Q: A tyrosine on a helix lies in the middle of this site, on a BadM/Rrf2 family transcriptional regulator from Cytophagales. How does the starting nanobody meet it?

Target: MFSKACEYALKIMIYLFSVQSEGNLAGLKEVAKAIDSPEAFTAKILQVLVRAGLLQSLRGPSGGFRVVDRPITMLEVVIAIDGDRIVKNCVLGLEECSSSHPCPAHDKFMAIRDHLKGVLTTTQLKELKSGLIAGNRFLKL

Starting nanobody: QLQLVESGGGLVQAGGSMRLSCAASRNITAYVLGWHRQAPGKQRELVAKIKVKRPDYADSVKGRFTISRDNTKNTVYLQMNSLKVEDTAVYYCAAVDIFYGELYWGQGTQVTVSS

Computed backbone of the complex, before any changes:
Amino acid sequence: MFSKACEYALKIMIYLFSVQSEGNLAGLKEVAKAIDSPEAFTAKILQVLVRAGLLQSLRGPSGGFRVVDRPITMLEVVIAIDGDRIVKNCVLGLEECSSSHPCPAHDKFMAIRDHLKGVLTTTQLKELKSGLIAGNRFLKL
Amino acid sequence: QLQLVESGGGLVQAGGSMRLSCAASRNITAYVLGWHRQAPGKQRELVAKIKVKRPDYADSVKGRFTISRDNTKNTVYLQMNSLKVEDTAVYYCAAVDIFYGELYWGQGTQVTVSS
């Protein structure tokens, strides 16, 4: 479903959020290592996330990337990387379905697409870190 | 799959020091790492954990034990000072993946503190 860039972007957001919750920031080299991705590819994704207003870049020795102080949904991250292609495109690989160029199953695929969009819109970044929260609970006992 | 191998355990006299090491089979940067221990007849308990950078300790070991991590060597350490007989236990290395929440355990290493 998600592109590789989108998967890495979600991991980047999760990692940066977890570092930030500890009062720290992470730079390009640390982020790339954390998500197991080349620095050049990681840098491109970070730039996209900054331009989309999901991250801020802070300079200086204690600088790095900061997740903005507002609720962020999975959908916002997906749109920042892949645009809204996943939620708007027809399942059959046709050009975007519309009332002027409907595909053979337009109404059925619109319902599927709208359901998927609903899920992505309601899932927040804090829900994605549930594995981290579970691990913290376990390591506390 | 992440594999964890502890080393450094053994016999030590009370008041002594010991350092445990835990080698991971892959990059640990995105893991929460910790040490648990299990004394005979007791439940396994958290001793120390280190998230990305911040350590946290059980009250019973605070000030005596220090957890650290070296991500370049894929290793986590537990420095144990001023050891007490009640520190006698099997010590387990643990790791939790922050993306998926999967928990991994080492085999454990025996620490015995004699008076």
């Amino acid at each position: 479903m998600f592109s590789k860039a989108c998967e890495y972007a979600l991991k980047i957001m999760i990692y940066l959020f977890s570092v930030q919750s500890e009062g720290n920031l992470a730079g390009l080299k640390e982020v790339a290592k954390a998500i197991d991705s080349p620095e050049a590819f990681t840098a491109k994704i970070l730039q996209v996330l900054v331009r989309a207003g999901l991250l801020q870049s802070l300079r200086g020795p204690s600088g790095g990337f900061r997740v903005v102080d507002r609720p962020i949904t999975m959908l916002e991250v997906v749109i920042a990387i892949d645009g809204d292609r996943i939620v708007k495109n027809c399942v059959l690989g046709l050009e975007e379905c519309s009332s002027s160029h409907p595909c053979p199953a337009h109404d059925k695929f619109m319902a599927i697409r709208d359901h998927l969009k609903g899920v992505l819109t309601t899932t927040q970044l804090k829900e994605l870190k549930s594995g981290l929260i579970a691990g913290n609970r376990f390591l506390k006992l | 799959q992440l594999q964890l191998v502890e080393s450094g355990g053994g016999l030590v006299q009370a008041g002594g020091s010991m350092r445990l090491s835990c080698a991971a089979s892959r990059n640990i940067t995105a893991y929460v790492l910790g040490w648990h221990r299990q004394a005979p007849g007791k439940q396994r308990e958290l001793v120390a954990k280190i998230k990305v950078k911040r350590p946290d300790y059980a009250d019973s070991v605070k000030g005596r034990f220090t957890i650290s991590r070296d991500n370049t060597k894929n290793t986590v350490y537990l420095q144990m000072n001023s050891l007490k007989v009640e520190d006698t236990a099997v010590y387990y290395c643990a790791a939790v993946d922050i993306f998926y929440g999967e928990l991994y355990w080492g085999q454990g290493t025996q620490v015995t503190v004699s008076s």

A: Binder residues from all three CDR loops surround that tyrosine, the target's Tyr15. Nearby, the CDR2 backbone hydrogen-bonds to target Glu22. Numbering is sequential along each chain, without an antibody scheme. All structures and binding effects here are computed, not measured.

Q: What do the binder mutations V32G and V96L do together?

A: They are predicted to diminish binding sharply. Both valines originally rest against target Leu139. Glycine may leave a cavity, but the variant cannot be placed reliably on the target, so its contacts are unknown.

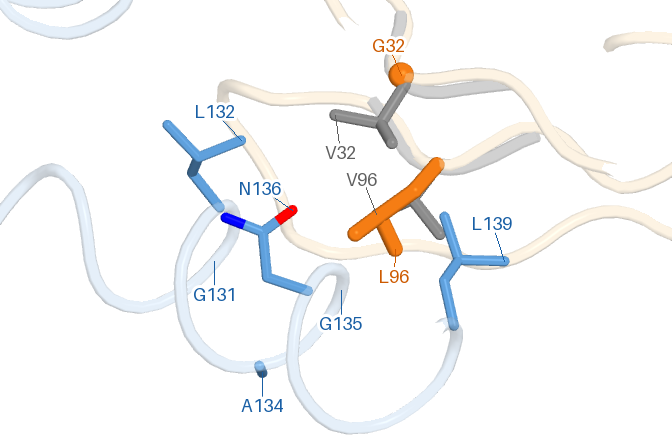
V96L and V32G overlaid on the parent pose, with old side chains gray, new ones orange, and target residues, including Gly135 and Leu139, blue. Dashes in these pictures mark polar contacts in a single prediction; the text follows the consensus of the predictions, so the two can differ.

Q: And K51G with F99M?

A: This variant scores far below the parent sequence, with no dependable pose. In the parent, binder Lys51 meets target Glu22, and binder Phe99 lies against target Lys11, Ile14 and Tyr15. Losing either the lysine or the ring could explain it.

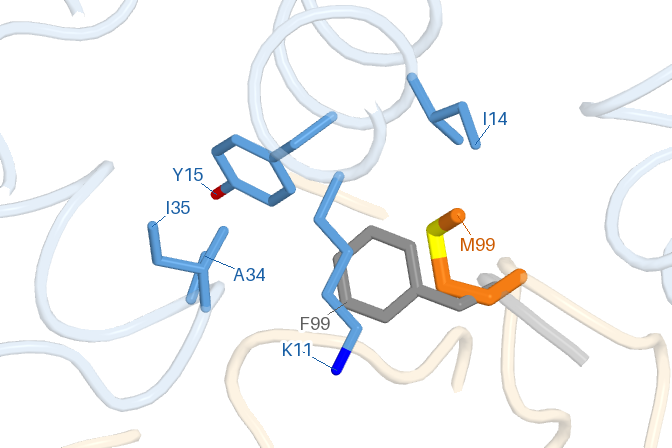
F99M superimposed on the parent pose beside target Lys11, Ile14 and Tyr15.

Q: What about F99L with L103V?

A: The pair is predicted to be damaging. Leucine stays hydrophobic but lacks the flat ring, while valine shortens a side chain that reaches target Phe138. Poorer packing is plausible, though the new arrangement is uncertain.

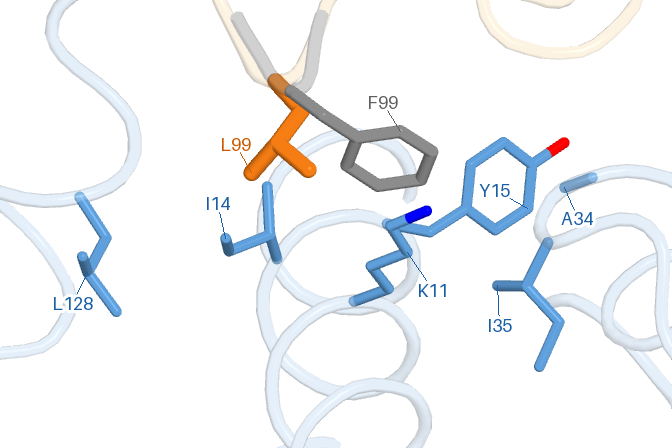
F99L laid onto the parent pose near target Ile14, Tyr15 and Ile35.

Q: How do K51Y and V96Y fare?

A: They are predicted to be strongly deleterious, and no clear binding mode emerges. Binder Val96 sits against target Gly135 and Leu139, where tyrosine may be too bulky, but the other mutation could also contribute.

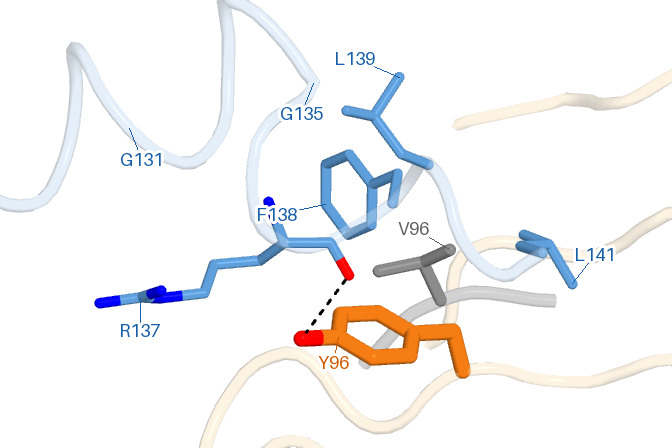
V96Y with target Gly135, Phe138 and Leu139.

Q: What happens with T29Q and F99R?

A: The variant scores far below the parent sequence and lacks a trustworthy pose. Binder Thr29 normally fits against target Tyr15, Lys33 and Ala34. Glutamine may crowd that spot, and arginine would bring positive charge to a largely hydrophobic patch beside target Lys11.

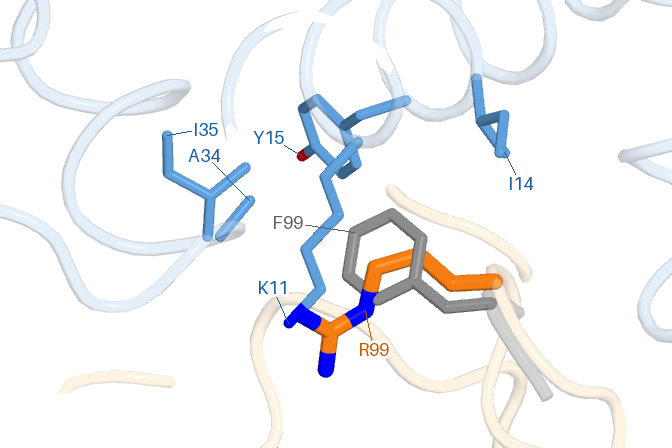
F99R overlaid on the parent pose near target Lys11, Ile14 and Tyr15.

Q: And K53Y with G101N?

A: These mutations are predicted to be highly damaging. Tyrosine cannot keep binder Lys53's salt bridge to target Glu30, and replacing binder Gly101, which grazes target Gly131, may strain CDR3. The modelled complex is too uncertain to say more.

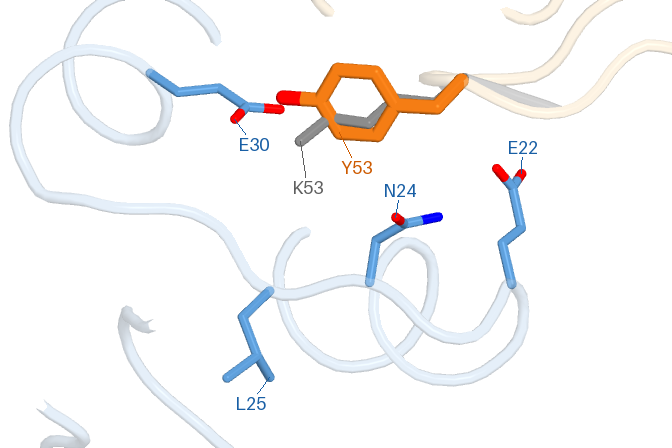
K53Y laid onto the parent pose beside target Glu22, Asn24 and Glu30.

Q: What of V52I with V96L?

A: This pair is predicted to boost binding, and the variant becomes the parent sequence. Binder Ile52 keeps valine's contacts with target Tyr15 and Val19 and its backbone hydrogen bond to Glu22, and now also packs against that glutamate. Binder Leu96 retains target Leu139 but leaves Gly135. Isoleucine's extra carbon may fill spare room, though neither mutation is isolated. Leu96 is evidently acceptable here, which casts suspicion on V32G earlier.

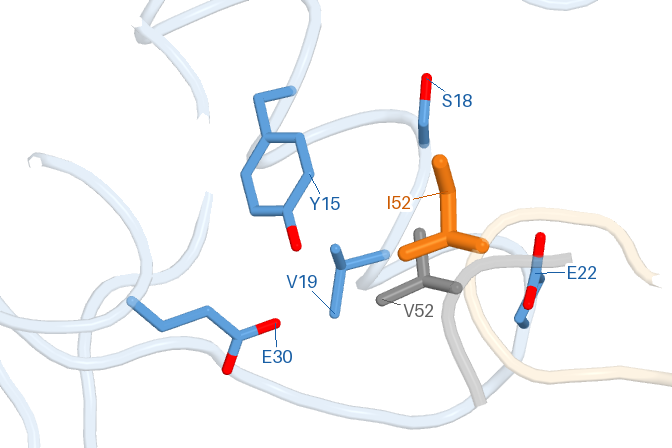
V52I with target Tyr15, Val19 and Glu22.

Q: What do K53R and R54K do?

A: They are predicted to be beneficial, and both join the parent sequence. Binder Arg53 preserves lysine's contacts, including the salt bridge to target Glu30, and adds hydrogen bonds to target Asn24 and the Leu25 backbone. Its branched guanidinium group suits such a cluster of acceptors. Binder Lys54 meets target Glu22 just as arginine does, so position 53 seems the likelier contributor, although the mutations come together.

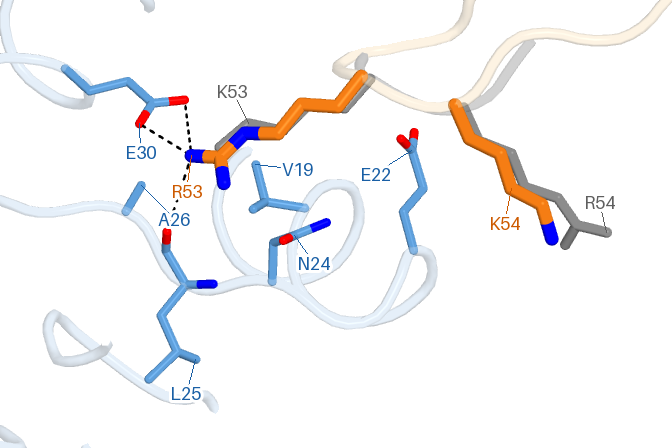
K53R and R54K with target Glu22, Asn24, Leu25 and Glu30.

Q: How about V32S with D56Y?

A: That variant scores below the new parent sequence. Neither position holds a steady target contact before or after, so the contacts do not explain it.

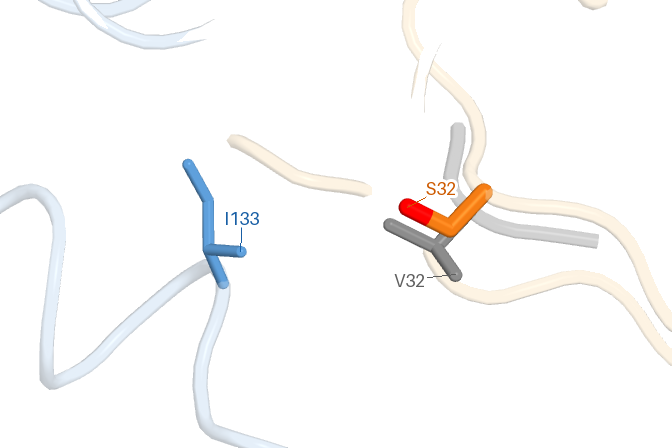
V32S with target Ile133.

Q: And V32I with K51L?

A: Together they are predicted to diminish binding. Binder Ile32 only brushes target Leu132. Binder Leu51 still lies against target Glu22 but offers no complementary charge, and binder Arg53 loses its bond to the target's Leu25 backbone. Either loss may matter.

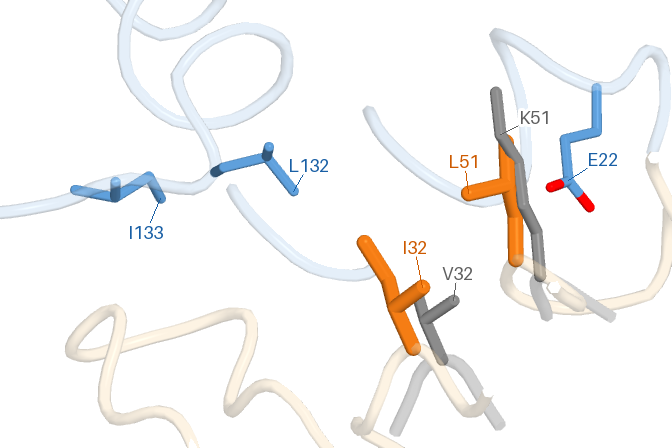
V32I and K51L with target Glu22, Leu132 and Ile133.

Q: What comes of N27H and R53H?

A: They are predicted to be severely deleterious. Binder Asn27 hydrogen-bonds to the backbone of target Lys33, which histidine hardly reaches. Binder His53, shorter than arginine and mostly uncharged, gives up the salt bridge to target Glu30 and the bonds to Asn24 and Leu25. Both loops appear to lose polar anchors.

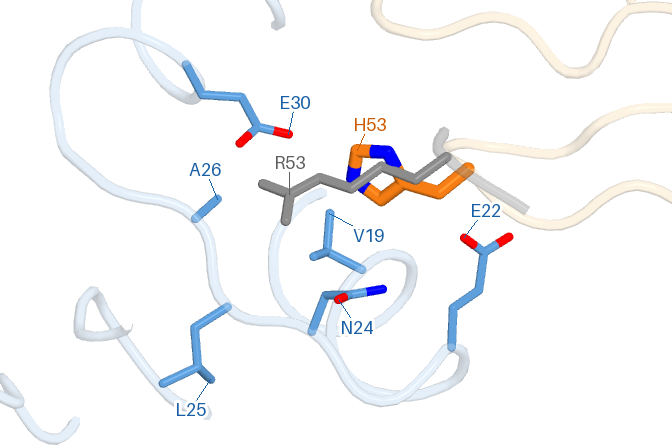
R53H with target Asn24, Leu25 and Glu30.

Q: What about T29G with K51N?

A: This scores far below the parent sequence. Binder Asn51 gains a hydrogen bond to target Glu22, but Gly29 loses nearly all of threonine's packing against target Tyr15 and Ala34. Neighboring binder Ala30 loses those contacts too, suggesting that CDR1 loosens.

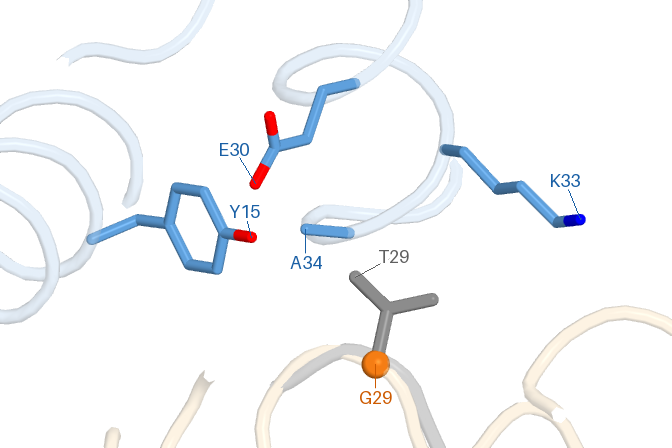
T29G with target Tyr15 and Ala34.

Q: And T29P with K49F?

A: The combination is predicted to be damaging. Binder Pro29 keeps target Ala34 but loses Tyr15, and binder Ala30 leaves both. Binder Phe49 finds target Phe138, whereas lysine only skims Leu141, but that apparently does not compensate.

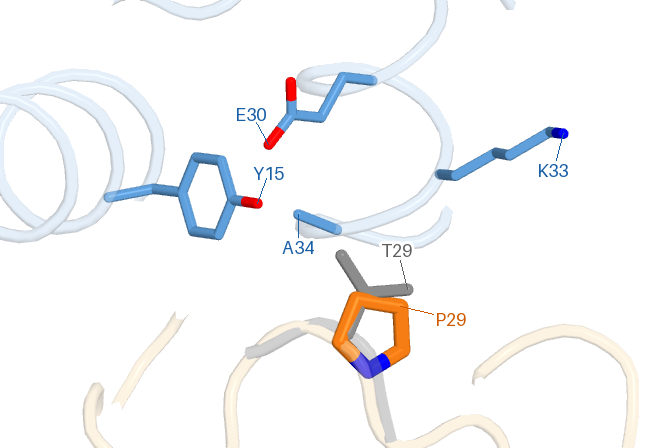
T29P with target Tyr15, Lys33 and Ala34.

Q: How does K51F with D56N compare?

A: It scores below the parent sequence. Binder Phe51 keeps target Glu22 and adds Ser18 and Lys129, while position 56 stays off the interface. As in the K51L variant, a positive charge disappears along with binder Arg53's bond to target Leu25, perhaps outweighing the broader packing.

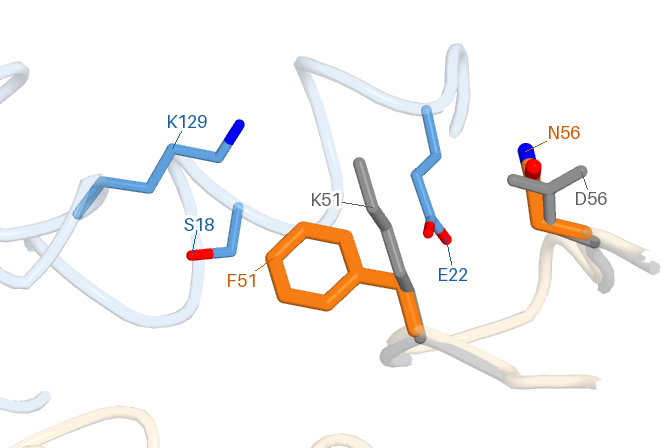
K51F and D56N with target Ser18, Glu22 and Lys129.

Q: What do K51R and I52P do?

A: They are predicted to diminish binding greatly, leaving no reliable pose. Arginine conserves the charge, so proline is the stronger suspect: it lacks an amide hydrogen and constrains the backbone where binder Ile52 bonds to target Glu22.

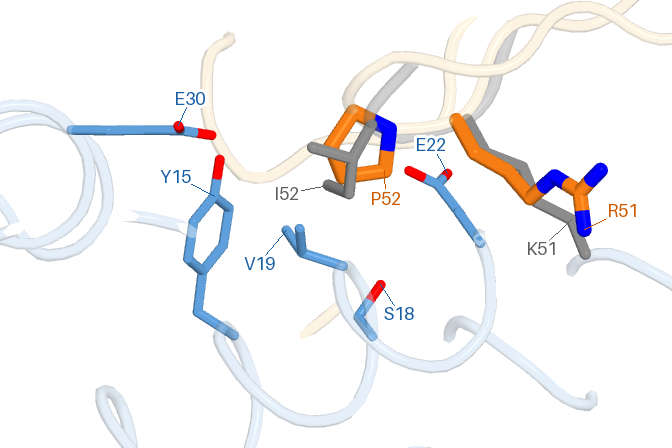
I52P and K51R with target Tyr15, Val19 and Glu22.

Q: And N27Y with G101A?

A: This variant scores far below the parent sequence. Like histidine, binder Tyr27 loses the hydrogen bond to target Lys33, and binder Asn71 again loses its own bond to that residue. A ring may fit poorly here, although binder Ala101, which loses glycine's faint touch on target Leu132, could share the blame.

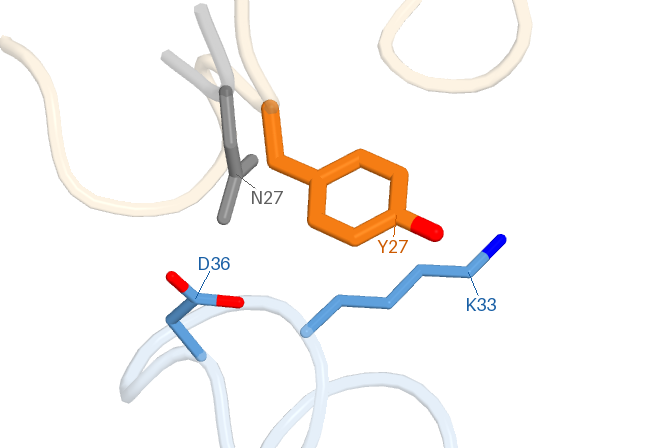
N27Y with target Lys33 and Asp36.

Q: What about I52Y with R53H?

A: These are predicted to be very damaging, and the variant's placement is unclear. Tyrosine may overfill isoleucine's space by target Tyr15 and Val19, while histidine probably again forfeits the salt bridge to target Glu30.

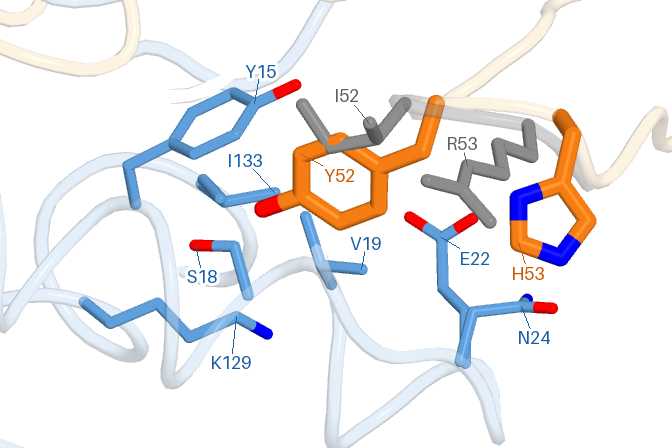
R53H and I52Y overlaid on the parent pose near target Tyr15, Val19, Glu22 and Asn24.

Q: Which design is best overall?

A: The one carrying V52I, K53R, R54K and V96L. It scores far above the start, and its predicted interface is moderately confident.

Its sequence is: QLQLVESGGGLVQAGGSMRLSCAASRNITAYVLGWHRQAPGKQRELVAKIKIRKPDYADSVKGRFTISRDNTKNTVYLQMNSLKVEDTAVYYCAALDIFYGELYWGQGTQVTVSS

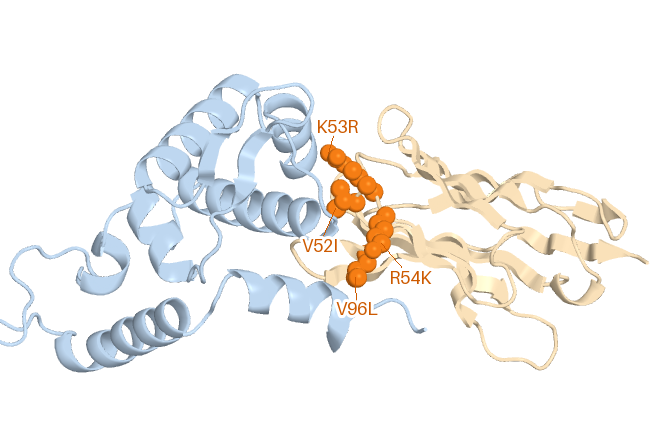
The final complex, with the target pale blue, the binder pale orange and the side chains that differ from the start as orange spheres.

Q: So what does this target want from a binder?

A: The predictions favor close packing around target Tyr15, flanked by polar anchors. The binder supplies that packing through small Thr29 and Ala30, branched Ile52 and Ile98, and aromatic Phe99, while its Leu96 covers target Leu139.

For anchors, they favor a CDR2 backbone free to bond with target Glu22, lysine at binder position 51, and arginine at 53 reaching target Asn24, Leu25 and Glu30. A compact amide at binder position 27 suits the target's Lys33 backbone.

Because the mutations come in pairs, these individual preferences remain inferences. With that caution, the predictions argue against glycine at packing positions, proline at binder positions 29 or 52, aromatic rings at 27, 51, 52, 53 or 96, and replacing the binder's Val32 or Phe99.